The target was the flagellar protein FlaG from Acidaminococcus, possibly just one domain of it.

Target sequence: MTNMKHRDPKTDDIYMISDRKGWRKTREGQKMTLELNEEQRAELARLQALDAKQKARVLELLENTLSAADVHVFLTLDDSKETVTISYLESCKPNKVVNINLDNPMAMLVDIFKSAGRDLLEEA

Starting nanobody, numbered sequentially along the chain: QVQLQESGGGLVQAGGSLRLSCAASGSSVDFERAGWYRQAPGKQREFVAISQNGKIKYAGSVKGRFTISRDNAKNTVYLQMNSLEPEDTAVYYCNVQVGDDQYWGQGTQVTVSA

All the structures and binding outcomes here came from computation, and none was measured.

The first variant carried Q102H in the binder's CDR3, where Gln102 had rested against the target's loop residue Cys92 and hydrogen-bonded to its backbone. The edit was predicted to be beneficial for binding, so this variant became the template, the best design so far and the base for further edits. His102 kept both interactions, and the binder's Arg33 picked up contact with the target's Leu89. The ring may have fitted the loop more snugly, though the contacts hardly distinguished the two side chains.

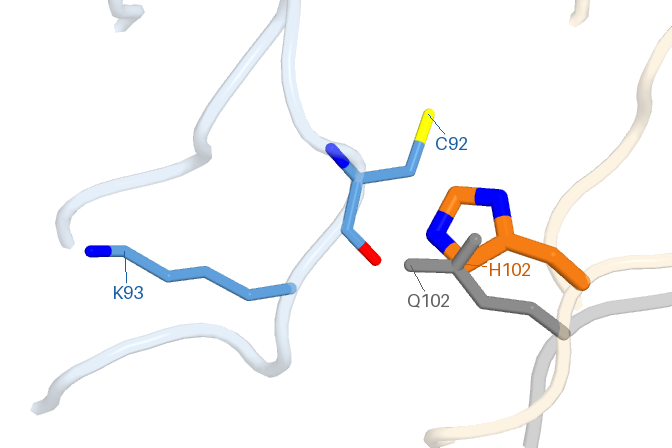
Q102H beside the target's Cys92 and Lys93, with the old side chain gray, the new one orange and target residues blue. Only one of the repeated predictions is pictured each time, with dashes for its possible hydrogen bonds; the text follows the consensus of the predictions, so the two can differ.

Next came Q52W in CDR2. The binder's Gln52 had touched Phe74 and hydrogen-bonded to Ser87, both on target strands. The edit left the modelled hold much looser than the template's, and it was dropped. No reliable binding pose emerged. Tryptophan was probably too bulky here and unable to reproduce the bond to the serine.

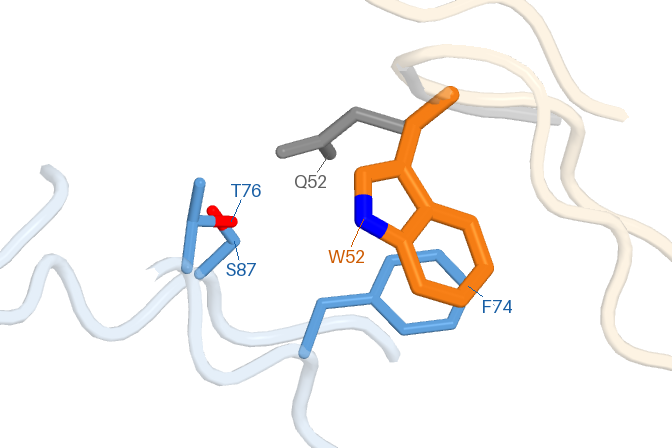
Q52W laid onto the earlier design's pose, near the target's Phe74, Thr76 and Ser87.

Q52V was then paired with K57V, also in CDR2. Gln52 had the same partners as before, while Lys57 hydrogen-bonded to the target's Ser67 and His72 and lay against His72, Phe74 and Leu89. Predicted binding went down sharply, and the template stayed. The complex could not be modelled with confidence. Valines lack the reach and polar tips of both original residues, but either edit could have caused the loss.

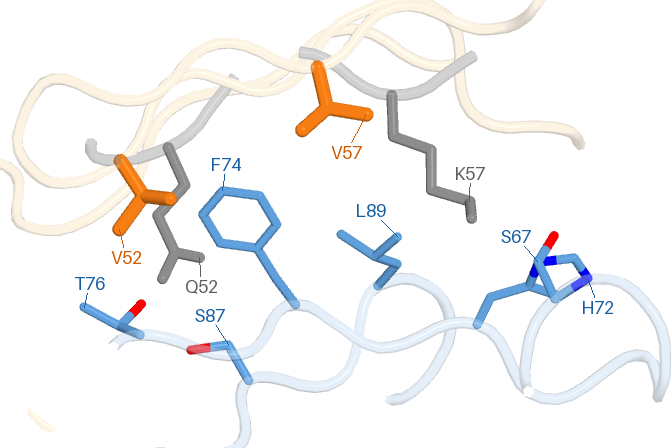
Q52V and K57V with the target's Ser67, His72, Phe74, Thr76, Ser87 and Leu89.

H102E replaced the histidine that touched the target's Cys92 and bonded to its backbone. Applied to the template, it strongly disfavored binding in the prediction and was discarded. There was no dependable pose. Glutamine and histidine can both donate a hydrogen bond, whereas charged glutamate cannot, which may explain why this stretch of backbone suited only the first two.

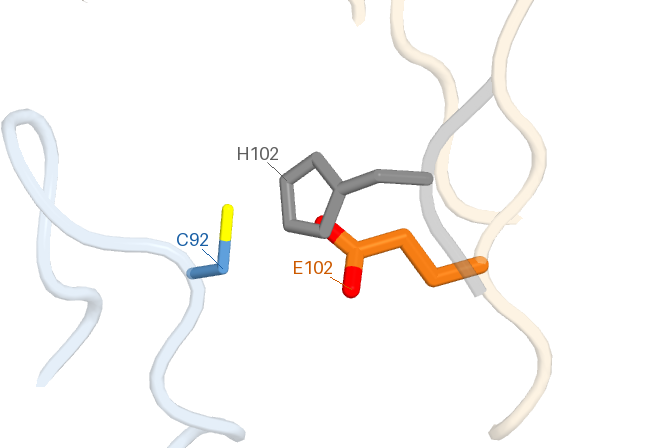
H102E next to the target's Cys92.

I56A shortened a CDR2 residue that only grazed the target's Phe74. The variant was expected to come out far behind the template and was not kept. Its placement on the target was uncertain. So faint a contact did not explain the loss; Ile56 may instead have supported the local structure between the binder's Lys55 and Lys57.

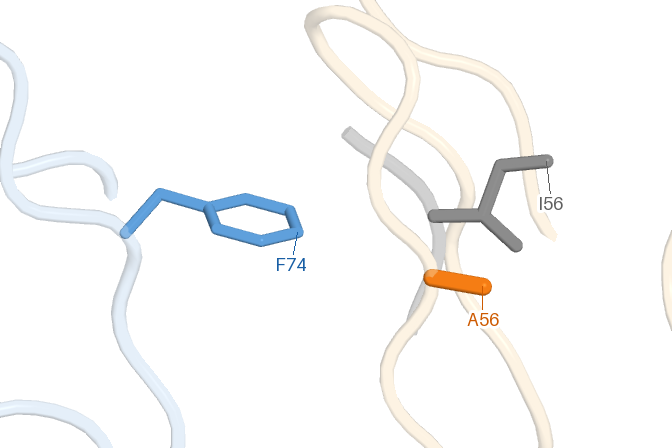
I56A near the target's Phe74.

The next variant combined F31I in CDR1 with Q97W in CDR3. Phe31 had no consistent target contact, and Gln97 just brushed the target's Asn95. The pair was computed to be beneficial, and both edits entered the template. Ile31 also made no lasting contact, while Trp97 settled against the target's Cys92. The binder's Arg45 gained a hydrogen bond to the target's Ser91 backbone, and His102 lost its bond to Cys92. The indole's broad surface was a plausible source of the gain, but neither edit was tried alone.

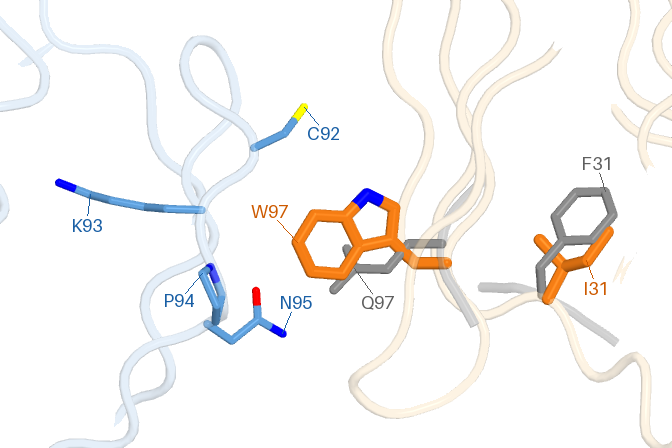
Q97W and F31I, with the target's Cys92, Lys93, Pro94 and Asn95.

I50W and W97D were made together. Ile50 in CDR2 had leaned on the target's Leu89, and Trp97 on its Cys92. The predicted hold became far looser, so neither edit was kept. No trustworthy pose was found. Crowding at position 50 and trading a large ring for a charge at 97 were both possible causes.

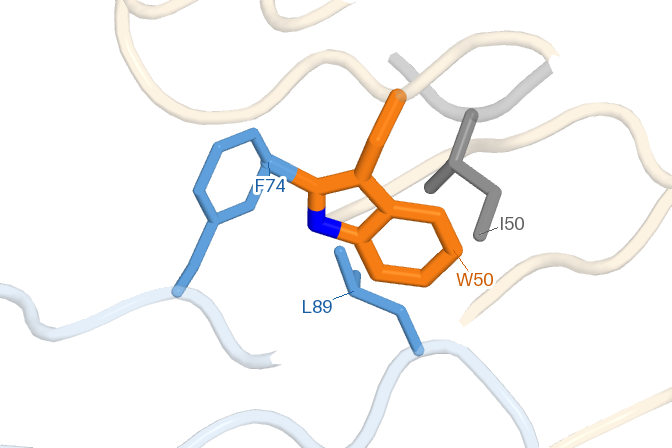
I50W, one of the two edits, beside the target's Phe74 and Leu89.

Q52W was tried again on the updated template, where Gln52 still touched the target's Phe74 and bonded to Ser87. Computed binding dropped steeply, and the edit was rejected. Once more the binder had no convincing placement, suggesting that the poor fit of tryptophan was local and not relieved by the edits at 31 and 97.

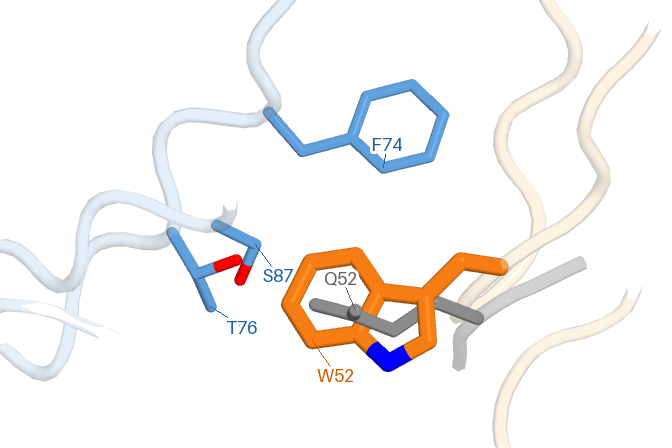
Q52W with the target's Phe74, Thr76 and Ser87.

N95L changed the binder's own Asn95, at the base of CDR3, which had only marginal contact with the target's Cys92. In the model it heavily disfavored binding, and the template was unchanged. The pose was unreliable, and the old contact offered little explanation. The small polar side chain might have helped organize the neighboring binder residues in a way leucine could not.

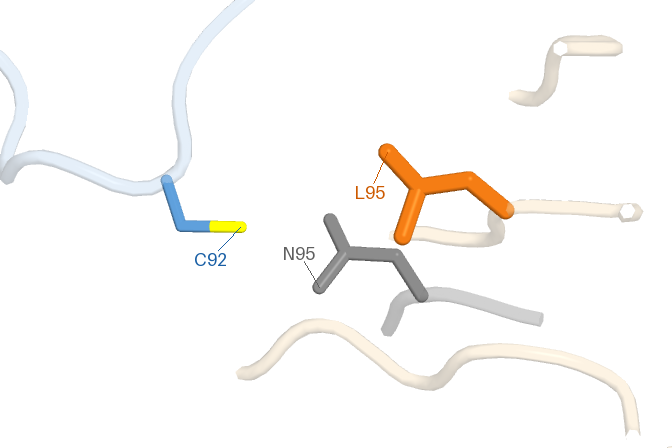
The binder's N95L near the target's Cys92.

R33Q altered CDR1, where Arg33 had hydrogen-bonded to the target's Tyr88 backbone and lain against Leu89. This variant was predicted to come out ahead and became the template. The binder shifted its pose, with Gln33 hydrogen-bonding to the target's Ser87 and Asn95. Glu32 gained a salt bridge to the target's Lys81, Phe47 moved from the target's His72 to Leu89, and Ile50 reached Phe74. The binder's Tyr37 and Arg45 lost their bonds to the target backbone. A shorter, neutral amide, able to both donate and accept hydrogen bonds, probably allowed this different seating.

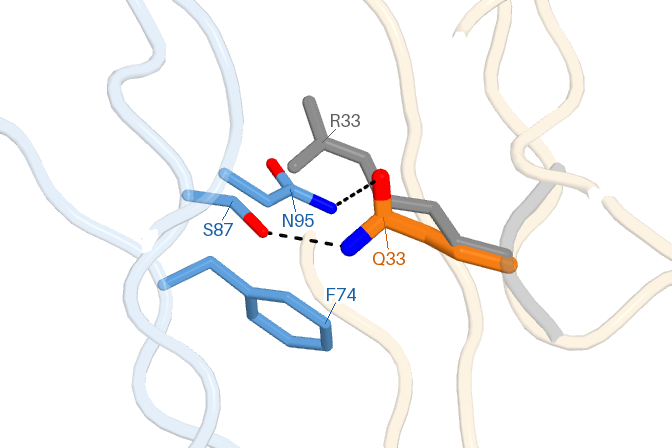
R33Q with the target's Phe74, Ser87 and Asn95, the old binder laid onto the new pose.

K55L was combined with W97F. Lys55 in CDR2 had formed a salt bridge with Glu63 on a target helix, touched Phe74 and bonded to the Leu75 backbone. Trp97 by now covered the target's Thr85, Asn95 and Val97. The pair was predicted to be detrimental and was set aside. Leu55 retained only Phe74, and Phe97 no longer reached Thr85. His102 gained contact with the target's Pro94 and a bond to its Asn95 backbone, while Trp104 left Cys92. Losing the lysine's polar interactions, shrinking the ring, or both could have been responsible.

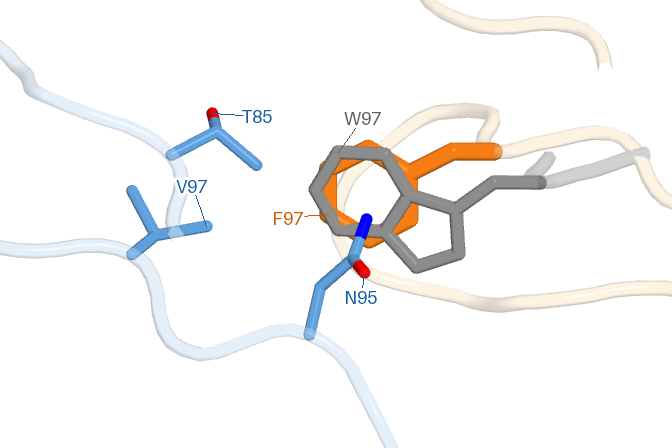
W97F, one of the two edits, against the target's Thr85, Asn95 and Val97.

I56P revisited the isoleucine that skimmed the target's Phe74. It left the modelled hold looser than the template's and was not carried forward. Pro56 was just as peripheral, but its neighbor Lys55 lost Glu63 and Phe74 while gaining a bond to the target's Leu77 backbone. The Glu32 salt bridge also disappeared, although Tyr37 gained contact and a backbone bond with the target's Leu89. Together with the alanine result, this suggested that Ile56 mattered by positioning its neighbors.

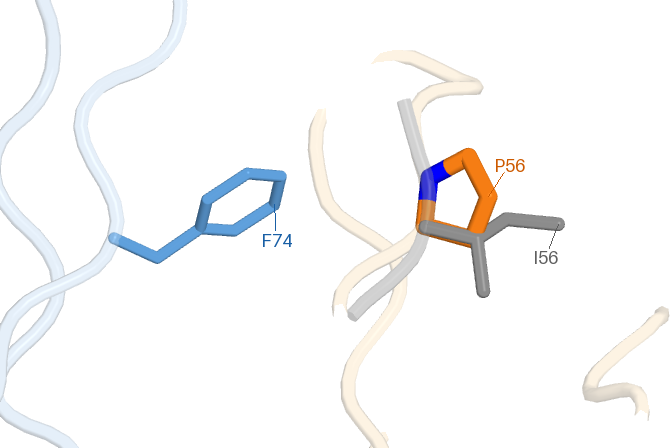
I56P near the target's Phe74.

N53Q lengthened a CDR2 residue that lightly touched the target's Thr76, Leu77 and Asp78. Predicted binding stayed about flat, so the template kept Asn53. Gln53 rested on Thr76 and hydrogen-bonded to Asp78. A bond at the rim of an interface often just replaces one with water, which may be why it brought no clear gain.

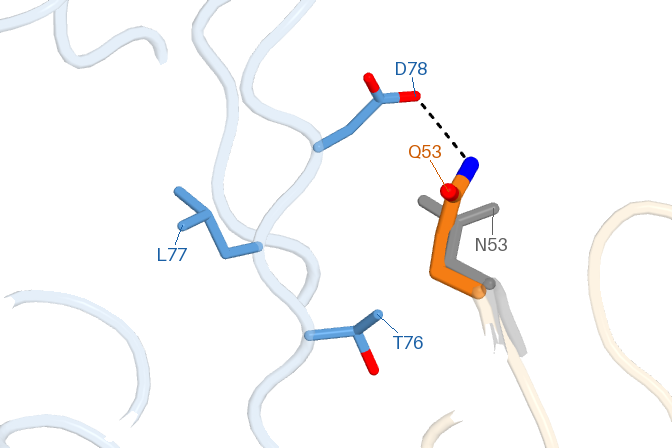
N53Q alongside the target's Thr76, Leu77 and Asp78.

I50Y and K55Y went in together. Ile50 had contacted the target's Phe74 and Leu89, and Lys55 had engaged Glu63, Phe74 and the Leu75 backbone. The combination strongly disfavored computed binding and was dropped. No well-defined complex resulted. Tyrosine could have crowded position 50 and could not supply a salt bridge at 55, but the two effects were not separated.

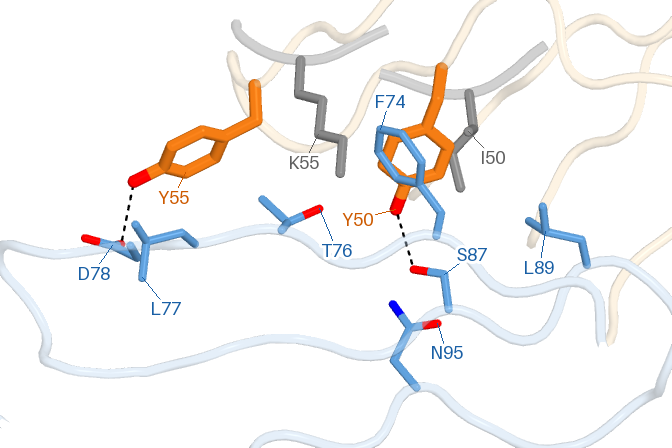
I50Y and K55Y with the target's Phe74, Thr76, Leu77, Asp78, Ser87, Leu89 and Asn95.

I50D alone replaced the isoleucine lying against the target's Phe74 and Leu89. The variant was expected to finish far behind the template, and Ile50 stayed. The model gave no credible pose. Burying a carboxylate against two hydrophobic side chains would cost it its water with little in return, a likely reason for the loss.

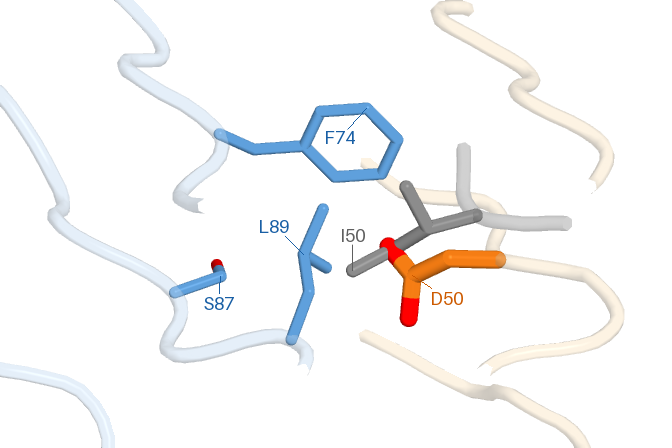
I50D near the target's Phe74, Ser87 and Leu89.

N53G removed the side chain that grazed the target's Thr76, Leu77 and Asp78. For predicted binding it was essentially neutral, and the template was retained. Gly53 made no persistent target contact. Since both lengthening and removing this side chain changed little, it seemed to contribute little to the interface.

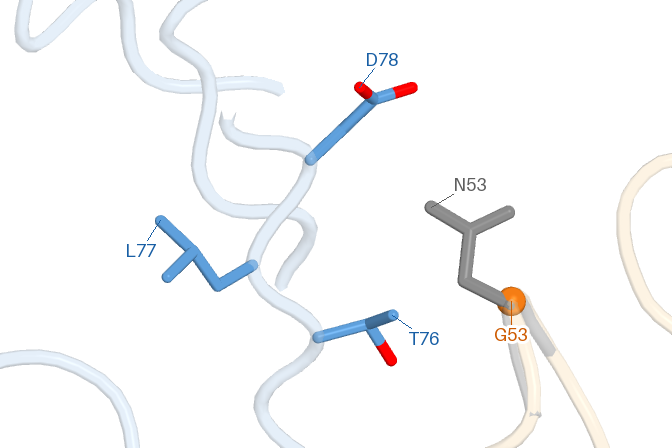
N53G beside the target's Thr76, Leu77 and Asp78.

K57F replaced a lysine that, in the current pose, formed a salt bridge with the target's Glu63, bonded to the Val73 backbone and stretched over Phe74 and Leu89. The modelled hold became much looser, and the edit was discarded. The binder could not be placed reliably. Lysine apparently did two jobs, with its hydrocarbon stem on the hydrophobic patch and its charged tip on polar partners. Phenylalanine, like the earlier valine, could offer only the hydrophobic part.

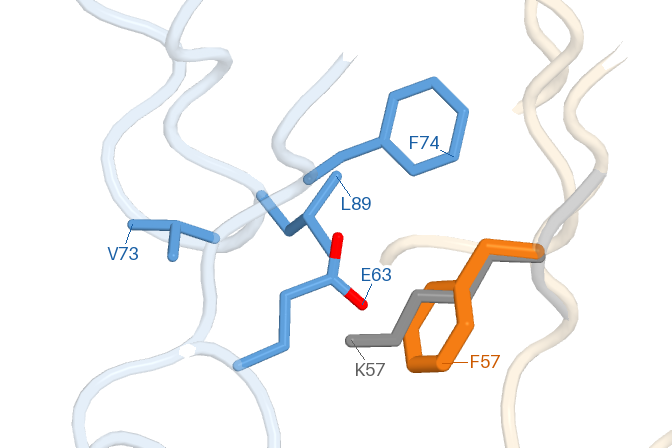
K57F laid onto the earlier design's pose, with the target's Glu63, Val73, Phe74 and Leu89.

I50R put a long, positive side chain where isoleucine met the target's Phe74 and Leu89. Predicted binding fell a long way, and the template stood. Arg50 still touched both residues, but the pose shifted. Glu32 lost its salt bridge to the target's Lys81, and Gln33 lost its bonds to Ser87 and Asn95. Tyr37 regained the target's Leu89 backbone and Phe47 met His72 and Glu90, much as in the starting pose. The patch seemed unable to accommodate arginine's length and charge without displacing the binder.

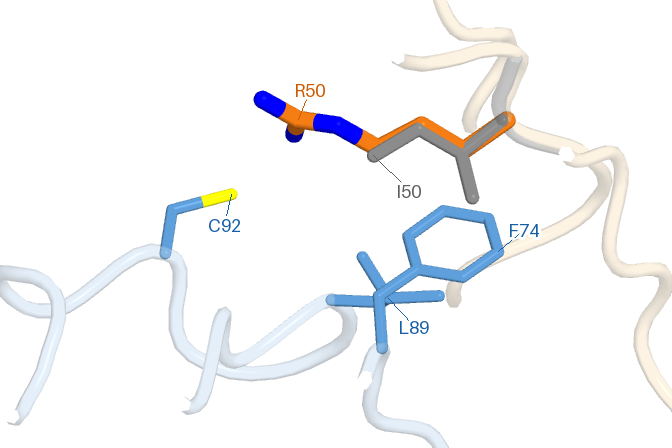
I50R with the target's Phe74, Leu89 and Cys92, the old binder laid onto the new pose.

The best design overall carried F31I, R33Q, Q97W and Q102H. It was predicted to bind far better than the starting nanobody, with a confidently modelled interface.

Final sequence: QVQLQESGGGLVQAGGSLRLSCAASGSSVDIEQAGWYRQAPGKQREFVAISQNGKIKYAGSVKGRFTISRDNAKNTVYLQMNSLEPEDTAVYYCNVWVGDDHYWGQGTQVTVSA

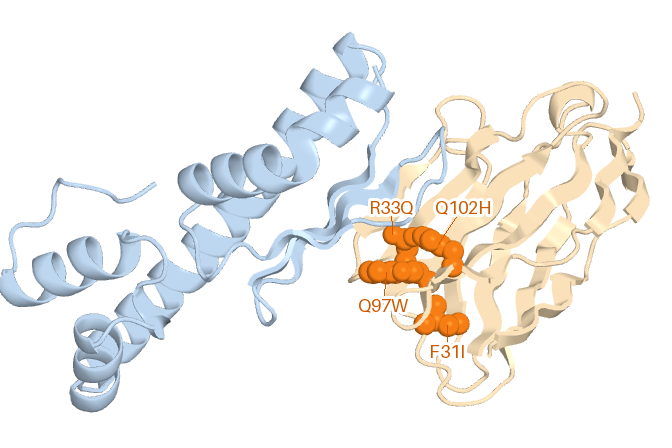
The final complex, with the target pale blue, the binder pale orange and side chains that differ from the start as orange spheres.

The predictions favored covering the target's Phe74 and Leu89 with a compact hydrophobic residue, Ile50, helped by Phe47 on Leu89. They favored long, positive side chains at 55 and 57, which could cross that patch to reach the target's Glu63 and backbone. A neutral amide at 33 suited the target's Ser87 and Asn95, in a pose that paired the binder's Glu32 with Lys81. A large aromatic at 97 appeared to suit the target's Thr85, Asn95 and Val97, though it was never tested in isolation. Histidine was preferred at 102, where it ended up bonded to the target's Asn95, while the framework residues Tyr37, Arg45 and Trp104 surrounded Cys92.

The models also favored keeping the binder's Gln52, which finished against the target's Thr76, and its Ile56 and Asn95 despite their faint contacts. Position 53 was tolerant. They disfavored either charge at 50, tryptophan at 52, glutamate at 102 and phenylalanine at 57, along with every combination that put an aromatic at 50 or removed one of the two lysines.